A binder at this site has to cover nonpolar helical surface, pair with a β-strand and accommodate charged side chains, all without leaving buried polar groups unsatisfied. The target is the nucleotide-binding domain of an F1/V1/A1 ATPase alpha/beta subunit from Bacilli, and the binder is an 89-residue miniprotein. All structures and outcomes here are model predictions, untested by experiment.

Target sequence: MICIYVAIGQKESTVRGVVETLRKHGALDYTIVVTASASQPAPLLYLAPYAGVTMGEEFMYNGKHVLVVYDDLSKQAAAYRELSLLLRRPPGREAFPGDVFYLHSRLLERAAKLDDEKGVLSQHCLS

Starting binder: GDVIEITLEIEKKGDSVPRIFEVDAETLEEFEEALVEVEDETDDIVEIARRLLSVVFGDDITKEVLDAIKDVIEGDGDGVAFLQFRLRR

Predicted complex (target, then binder):
Amino acid sequence: MICIYVAIGQKESTVRGVVETLRKHGALDYTIVVTASASQPAPLLYLAPYAGVTMGEEFMYNGKHVLVVYDDLSKQAAAYRELSLLLRRPPGREAFPGDVFYLHSRLLERAAKLDDEKGVLSQHCLS
Amino acid sequence: GDVIEITLEIEKKGDSVPRIFEVDAETLEEFEEALVEVEDETDDIVEIARRLLSVVFGDDITKEVLDAIKDVIEGDGDGVAFLQFRLRR
């Protein structure tokens, strides 16, 4: 099993504390930490969970069972709203709540089971 | 200038020096332009992620980072993989 922990918009010290807790429990043997801290620009916070799941899919297609954990997607949503001016969405699009729903539904749709004896990708969202 | 940095930290048993990948990337403004373009062209988040990483960092560097992570995870289980996205001024 492989775990991918995606820390989005957290303090660097908080993320390092999570790493130390994972090390203490022996979880780093199977855990990858992907992070974009709170001080980073919005495009990196937007990308981090997408990069995390993309890596998860790479392991899934190699026959691994993958769990991707997001801590937390509200920070990606906030970053996405900051990006809205750059994205210049046309009037009449579902710009506010609908765009955030689509942002996350595209991500969560990546949950998959390829075969009974092949790769699996599961996702868990923290709040 | 502003440079997007990927840091992969690998800590191996008996090795006190982590392996660090740093890449020169496009400026933040050029990265934002690429993001707008790719978001308009596709809804596939894997395609978005691969294109942004490849456009900014090049395909060879992206593959090298992923292969290094696989080696740590699939090895003896005596390493730490920590991937951090950072803007460096």

The binder meets the target mainly through three helices and strand 4. Each variant is made from and compared with the template, the best design so far, which changes only where stated. Mutated residues always belong to the binder.

## Variant 1

E9->K + D44->S + V46->T alters salt bridges to target R16 and R110, and a valine resting on target T54 and R110. On a first look, the combination seems to hurt predicted binding severely. No reliable complex emerges. Removing acids beside target arginines is a plausible cause, though the mutations cannot be separated.

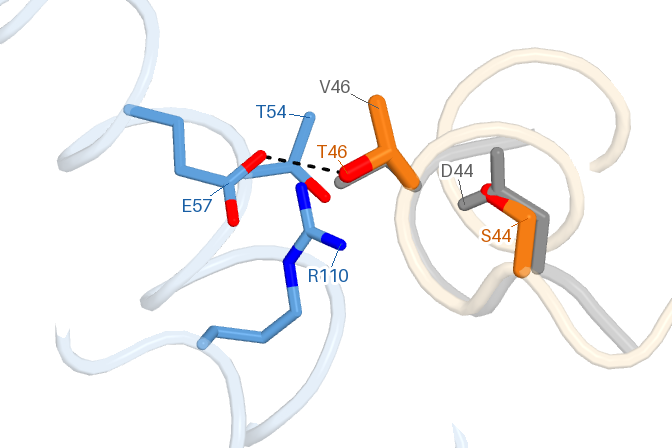
V46->T and D44->S near target T54, E57 and R110, with old side chains gray, new ones orange and target residues blue. Here and below, any dashes link polar atoms that lie close in one sampled model; some don't hold up in repeat predictions, and the text doesn't count them.

## Variant 2

I69->L changes a helix 3 residue lying against target I32 and F59. If it were made, binding would probably be about the same. Leucine keeps I32 but loses F59, a loss this template appears to tolerate.

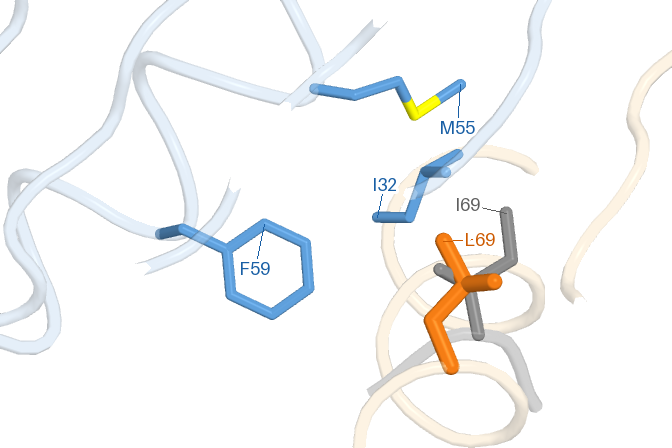
I69->L with target I32, M55 and F59.

## Variant 3

In I45->D + F82->I + F85->L, the original I45 touches target Y50, V53, R106, L107 and R110. On strand 4, F82 covers target V15, R16, V19, V33 and T35, while F85 meets target V34, L44, A48 and A51. When these mutations are introduced, the modelled complex is tighter, and it becomes the template.

D45 stays against target Y50, R106 and L107 and hydrogen-bonds to the L107 backbone. I82 retains target V19 and V33, and L85 keeps only the backbone bond to target T35. Binder F31 gains target Y46 and L83. An acid may suit the arginine-flanked position 45, and smaller strand residues may let the binder settle differently, but neither effect is isolated.

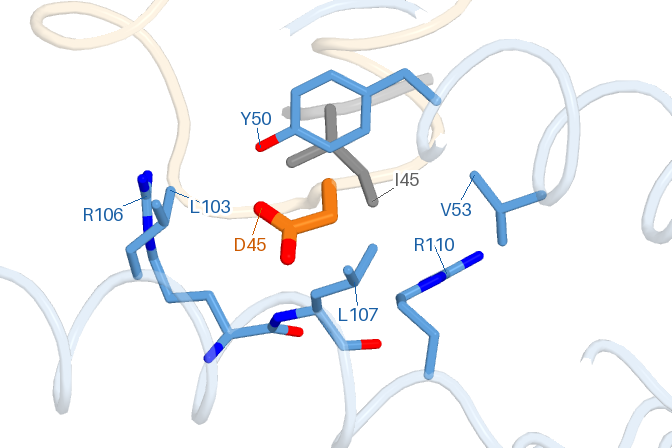
I45->D with target Y50, V53, L103, R106, L107 and R110.

## Variant 4

I69->L returns on the new template, where isoleucine still meets target I32 and F59. Here the call is that predicted binding is sharply down. Leucine again loses F59, and now the bonds from binder E39 to target Y80 and binder D44 to target R110 also disappear. The revised interface seems less tolerant of a change in side-chain branching.

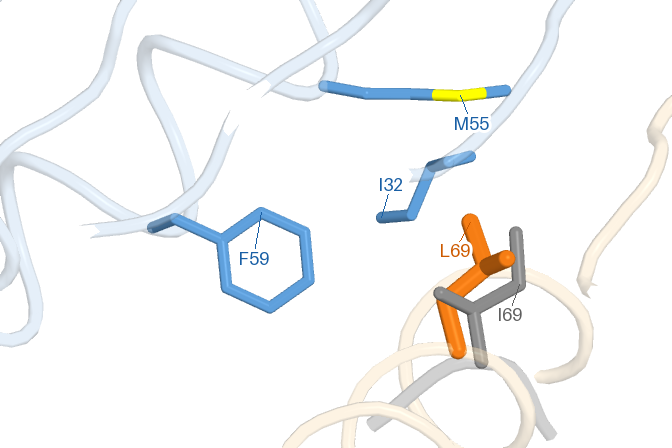
I69->L beside target I32, M55 and F59.

## Variant 5

E32->M + G75->A + V80->A changes a glutamate against target L87, a loop glycine grazing target Y30 and a valine against target V19. At first pass, the set seems very harmful to predicted binding. M32 adds target L83, A75 has no stable partner and A80 shifts to target L28. Helix 3 loses contacts with target Y30 and F59, which may outweigh the added packing.

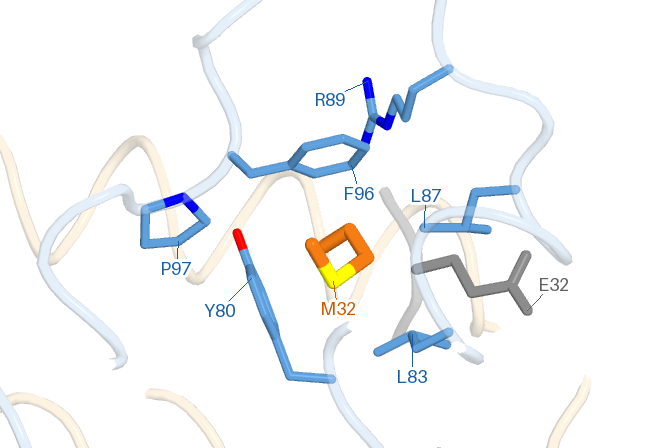
E32->M with target Y80, L83, L87, R89, F96 and P97.

## Variant 6

E32->D + E39->Q + L87->F involves E32, against target L87, and E39, which bonds to target Y80, R89 and R106. Binder L87 rests on target P41 and forms a backbone bond to target Q40. If these were made, binding would probably be badly compromised. The model cannot place the binder with confidence. Glutamine cannot form the salt bridges of E39, a likely but unproven contributor.

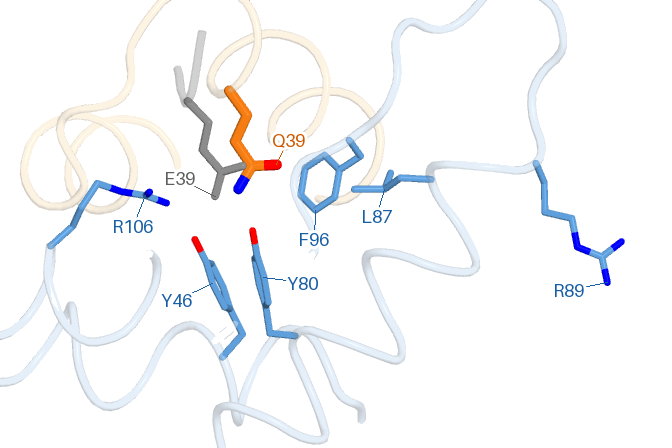
E39->Q with target Y46, Y80, L87, R89, F96 and R106.

## Variant 7

L53->Q + D78->T + I82->A replaces a leucine on target L47 and A51, an aspartate skirting target D29 and Y30, and an isoleucine on target V19 and V33. With these introduced, the complex is predicted to be far weaker. Its arrangement is uncertain. A polar amide at 53 and a mere methyl at 82 could each leave nonpolar surface poorly covered.

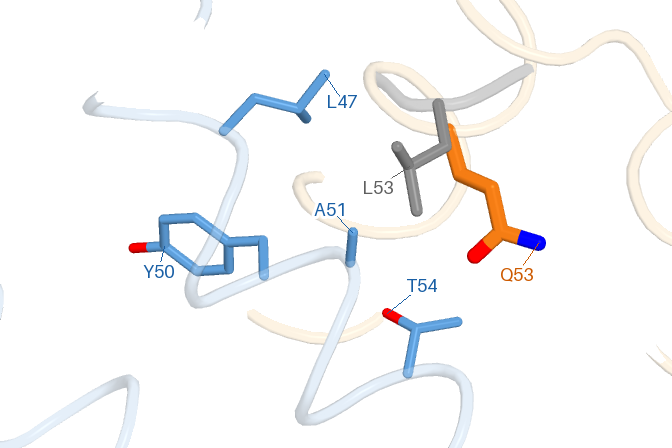
L53->Q with target L47, Y50, A51 and T54.

## Variant 8

D45->M + I82->F + L85->T alters the residues touching target Y50, R106 and L107, covering target V19 and V33, and pairing with target T35, respectively. The call is a steep fall in predicted binding, with no dependable binding mode. Methionine cannot reproduce the aspartate's hydrogen bond, but the strand mutations may matter as much.

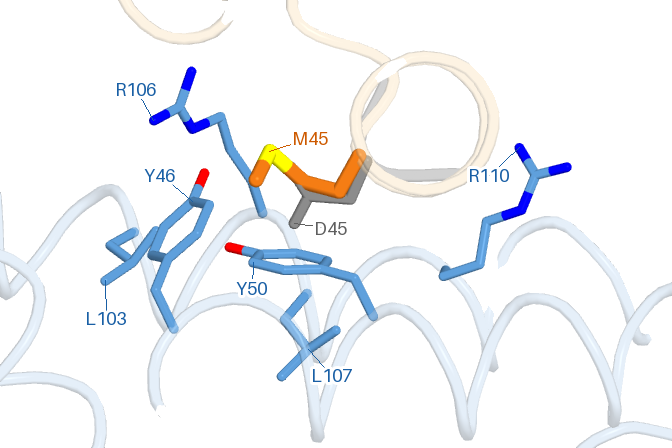
D45->M with target Y46, Y50, L103, R106, L107 and R110.

## Variant 9

L87->Y enlarges the strand 4 residue that meets target Q40 and P41. On a quick assessment, it seems to hurt predicted binding greatly. Tyrosine preserves both contacts, yet binder E39, D44 and D45 lose target Y80, R110 and Y50, respectively. The local contacts do not explain these distant losses.

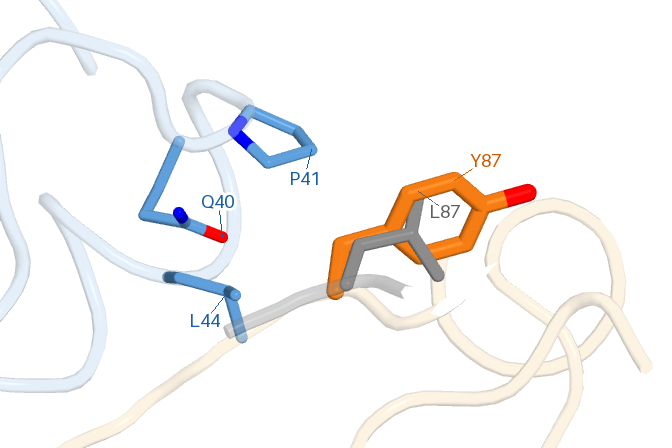
L87->Y with target Q40, P41 and L44.

## Variant 10

V36->P + L87->Y pairs the same mutation beside target Q40 and P41 with one in helix 1, where valine only brushes target L87 and R89. If both were made, binding would probably improve, and this variant becomes the template. P36 grazes R89, and Y87 keeps the leucine's contacts without the distant losses of variant 9. Proline thus makes the difference when tyrosine is present, perhaps by reshaping helix 1, although it is never tried alone.

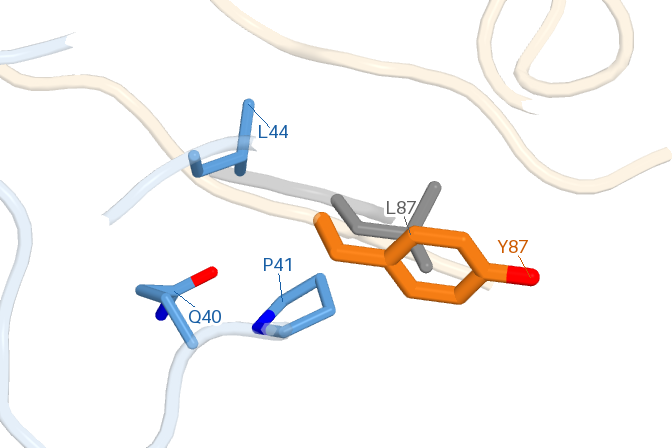
L87->Y beside target Q40, P41 and L44.

## Variant 11

E11->Y + L53->R + A81->L changes a salt bridge to target R23, the leucine on target L47 and A51, and an alanine whose backbone pairs with target T31 and V33. Once these are introduced, the predicted complex is much weaker. No convincing docking remains. The lost acid, a charge on nonpolar surface and crowding at the strand are all possible causes.

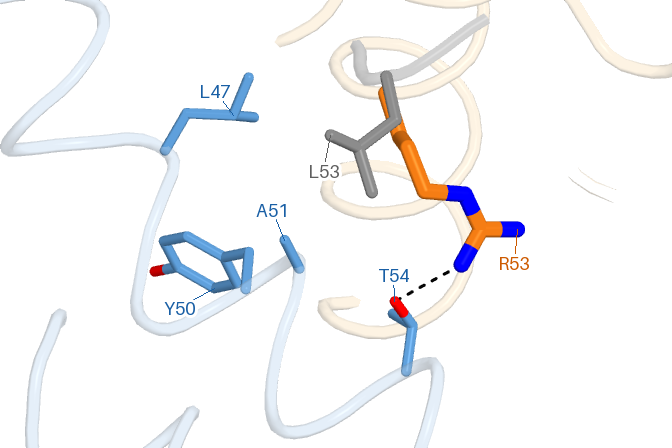
L53->R with target L47, Y50, A51 and T54.

## Variant 12

A81->S adds a hydroxyl to the residue paired with target T31 and V33. The call for this mutation is that predicted binding is far down. The binder's placement becomes unreliable, suggesting that a polar group is costly at this strand junction.

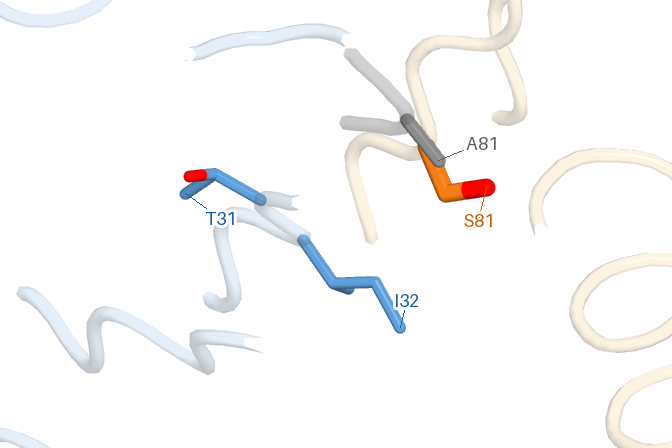
A81->S with target T31 and I32.

## Variant 13

A49->G removes a helix 2 methyl group that rests on target Y50. At first pass, it seems to help predicted binding, and it joins the template. Glycine makes only glancing contact with target Y50 and T54, while binder D40 gains a salt bridge to target R93. Glycine usually destabilizes helices, but here the extra room may let helix 2 sit more favorably.

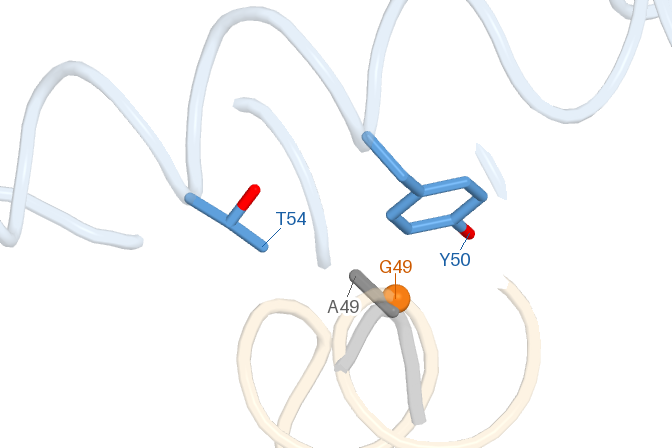
A49->G with target Y50 and T54.

## Variant 14

V80->I + A81->S changes a valine loosely adjoining target V19, R23, Y30, T31 and V33, and the alanine paired with T31 and V33. If both were made, binding would probably be compromised. I80 finds no lasting partner, S81 keeps only the V33 bond, and binder D40 loses target R93. Frayed strand pairing is a plausible cause.

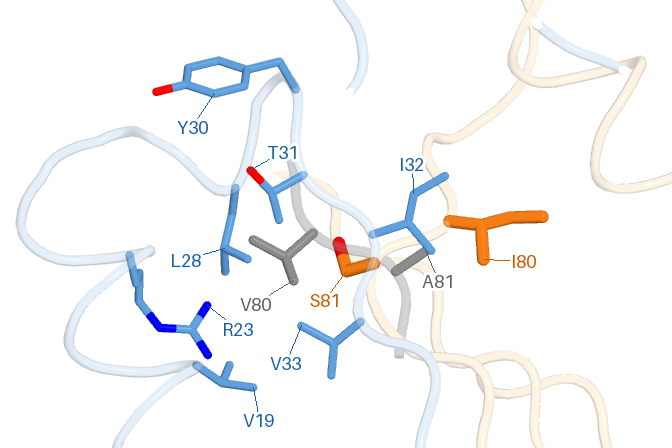
A81->S and V80->I with target V19, R23, L28, Y30, T31, I32 and V33.

## Variant 15

A81->S is now tried alone on the G49 template, where alanine pairs with target T31 and V33. When it is introduced, the modelled complex is far weaker. Serine touches target I32 but again loses the T31 bond, so that loss does not require V80->I. A hydroxyl beside nonpolar I32 may disturb the pairing.

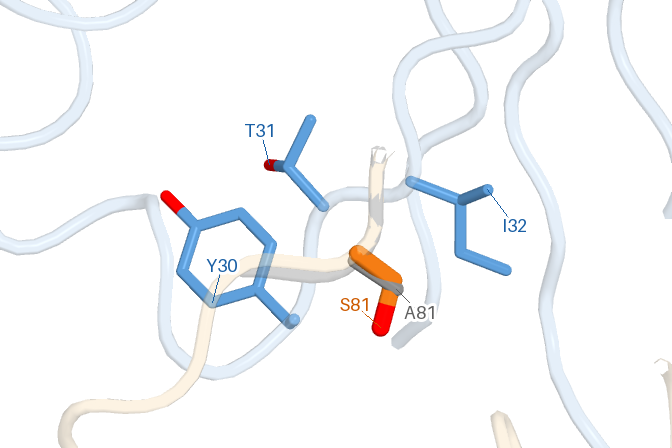
A81->S with target Y30, T31 and I32.

## Variant 16

G79->A + A81->S combines the mutation opposite target T31 and V33 with one at a loop glycine lightly touching target Y30 and T31. The call is a large drop in predicted binding. A79 drifts toward target L28 and D29, and S81 again lacks the T31 bond. The loop change apparently does not offset the serine.

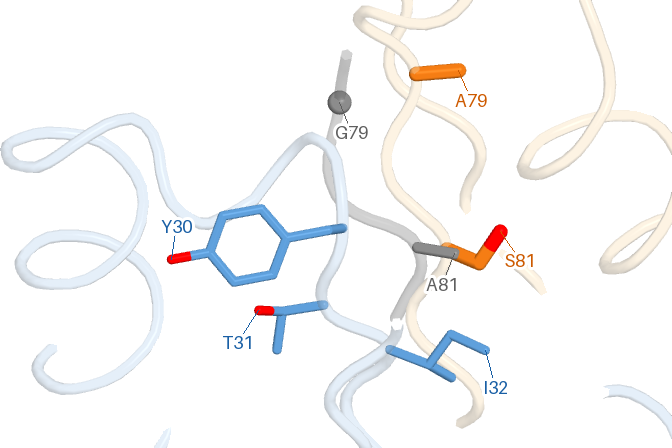
A81->S and G79->A with target Y30, T31 and I32.

## Variant 17

E32->V replaces the helix 1 glutamate lying against target L87. On a first look, it seems to hurt predicted binding badly. Valine keeps that contact, so the contacts offer no explanation. Its lower helix propensity or the missing charge may contribute.

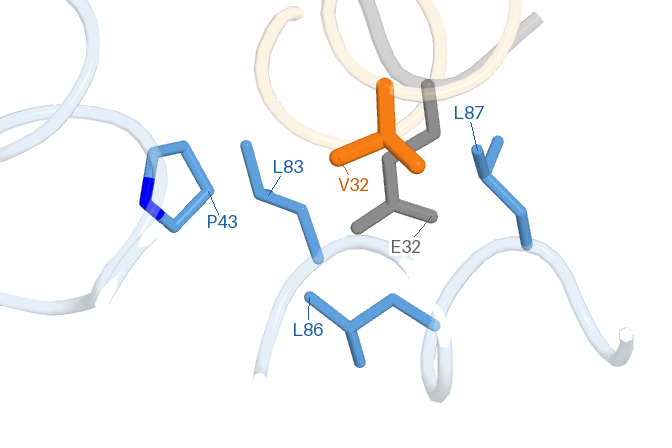
E32->V with target P43, L83, L86 and L87.

## Variant 18

F31->A removes a helix 1 ring seated among target P43, Y46, L47 and L83. If it were made, binding would probably be severely compromised. Alanine has no consistent target contact, and binder I4 and L35 lose target L44 and L83, respectively. The ring likely anchors this nonpolar region.

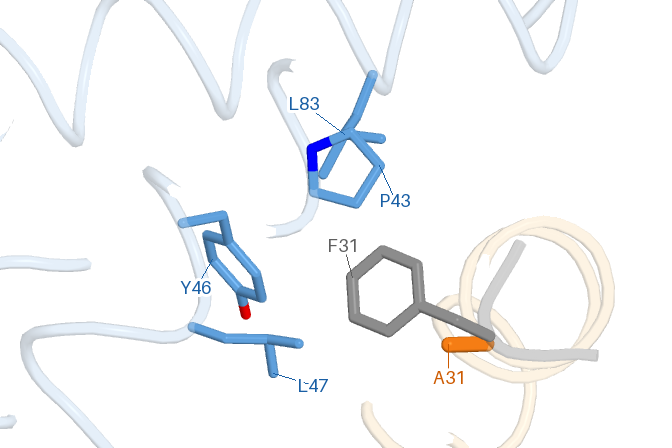
F31->A with target P43, Y46, L47 and L83.

## Variant 19

D78->Y + L85->N changes an aspartate at the fringe of target D29 and Y30, and a leucine that now touches target A48 while pairing with target T35. With both introduced, the predicted complex is much weaker. The binder shifts: Y78 meets target L28, and N85 moves to target Q40 and P41. Binder G79 now pairs with target V33, suggesting a slipped strand register that neither mutation can be assigned alone.

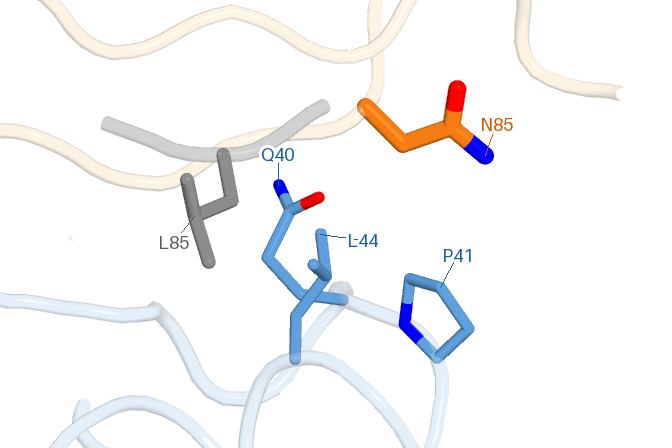
L85->N with target Q40, P41 and L44, with the old binder superimposed on the new pose.

## What the target asks of a binder

The best design is variant 13, which carries V36->P + I45->D + A49->G + F82->I + F85->L + L87->Y. Its interface is modelled with confidence, and its predicted binding is far better than that of the start.

Final binder: GDVIEITLEIEKKGDSVPRIFEVDAETLEEFEEALPEVEDETDDDVEIGRRLLSVVFGDDITKEVLDAIKDVIEGDGDGVAILQLRYRR

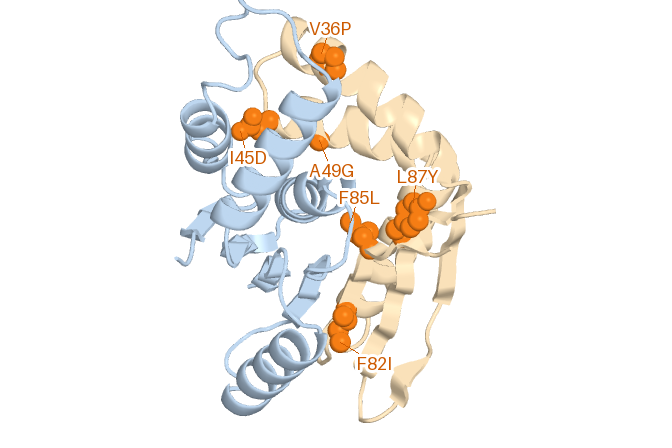
The final complex, with the target pale blue, the binder pale orange and side chains that differ from the start as orange spheres.

The predictions favor backbone pairing of binder positions 81, 83 and 85 with target T31, V33 and T35, with alanine at 81 and medium-sized aliphatic residues at 82 and 85. They also favor nonpolar cover from binder F31 on target P43, Y46, L47 and L83, from binder L53 on target L47 and A51, and from binder I69 on target I32 and F59.

Around these contacts, the preferred design sets acids against arginines: binder E11, E39, D40, D44 and D45 meet target R23, R89, R93, R110 and R106, respectively. Support for these acids, and for positions 53, 82 and 85, comes from contacts and combined mutations only. Glycine is favored over alanine at 49, and tyrosine at 87 only together with proline at 36.

The single mutations most clearly disfavored are serine at 81, alanine at 31, valine at 32 and, on the later template tested, leucine at 69. Combined mutations also caution against removing those acids or placing polar residues at 53 and 85.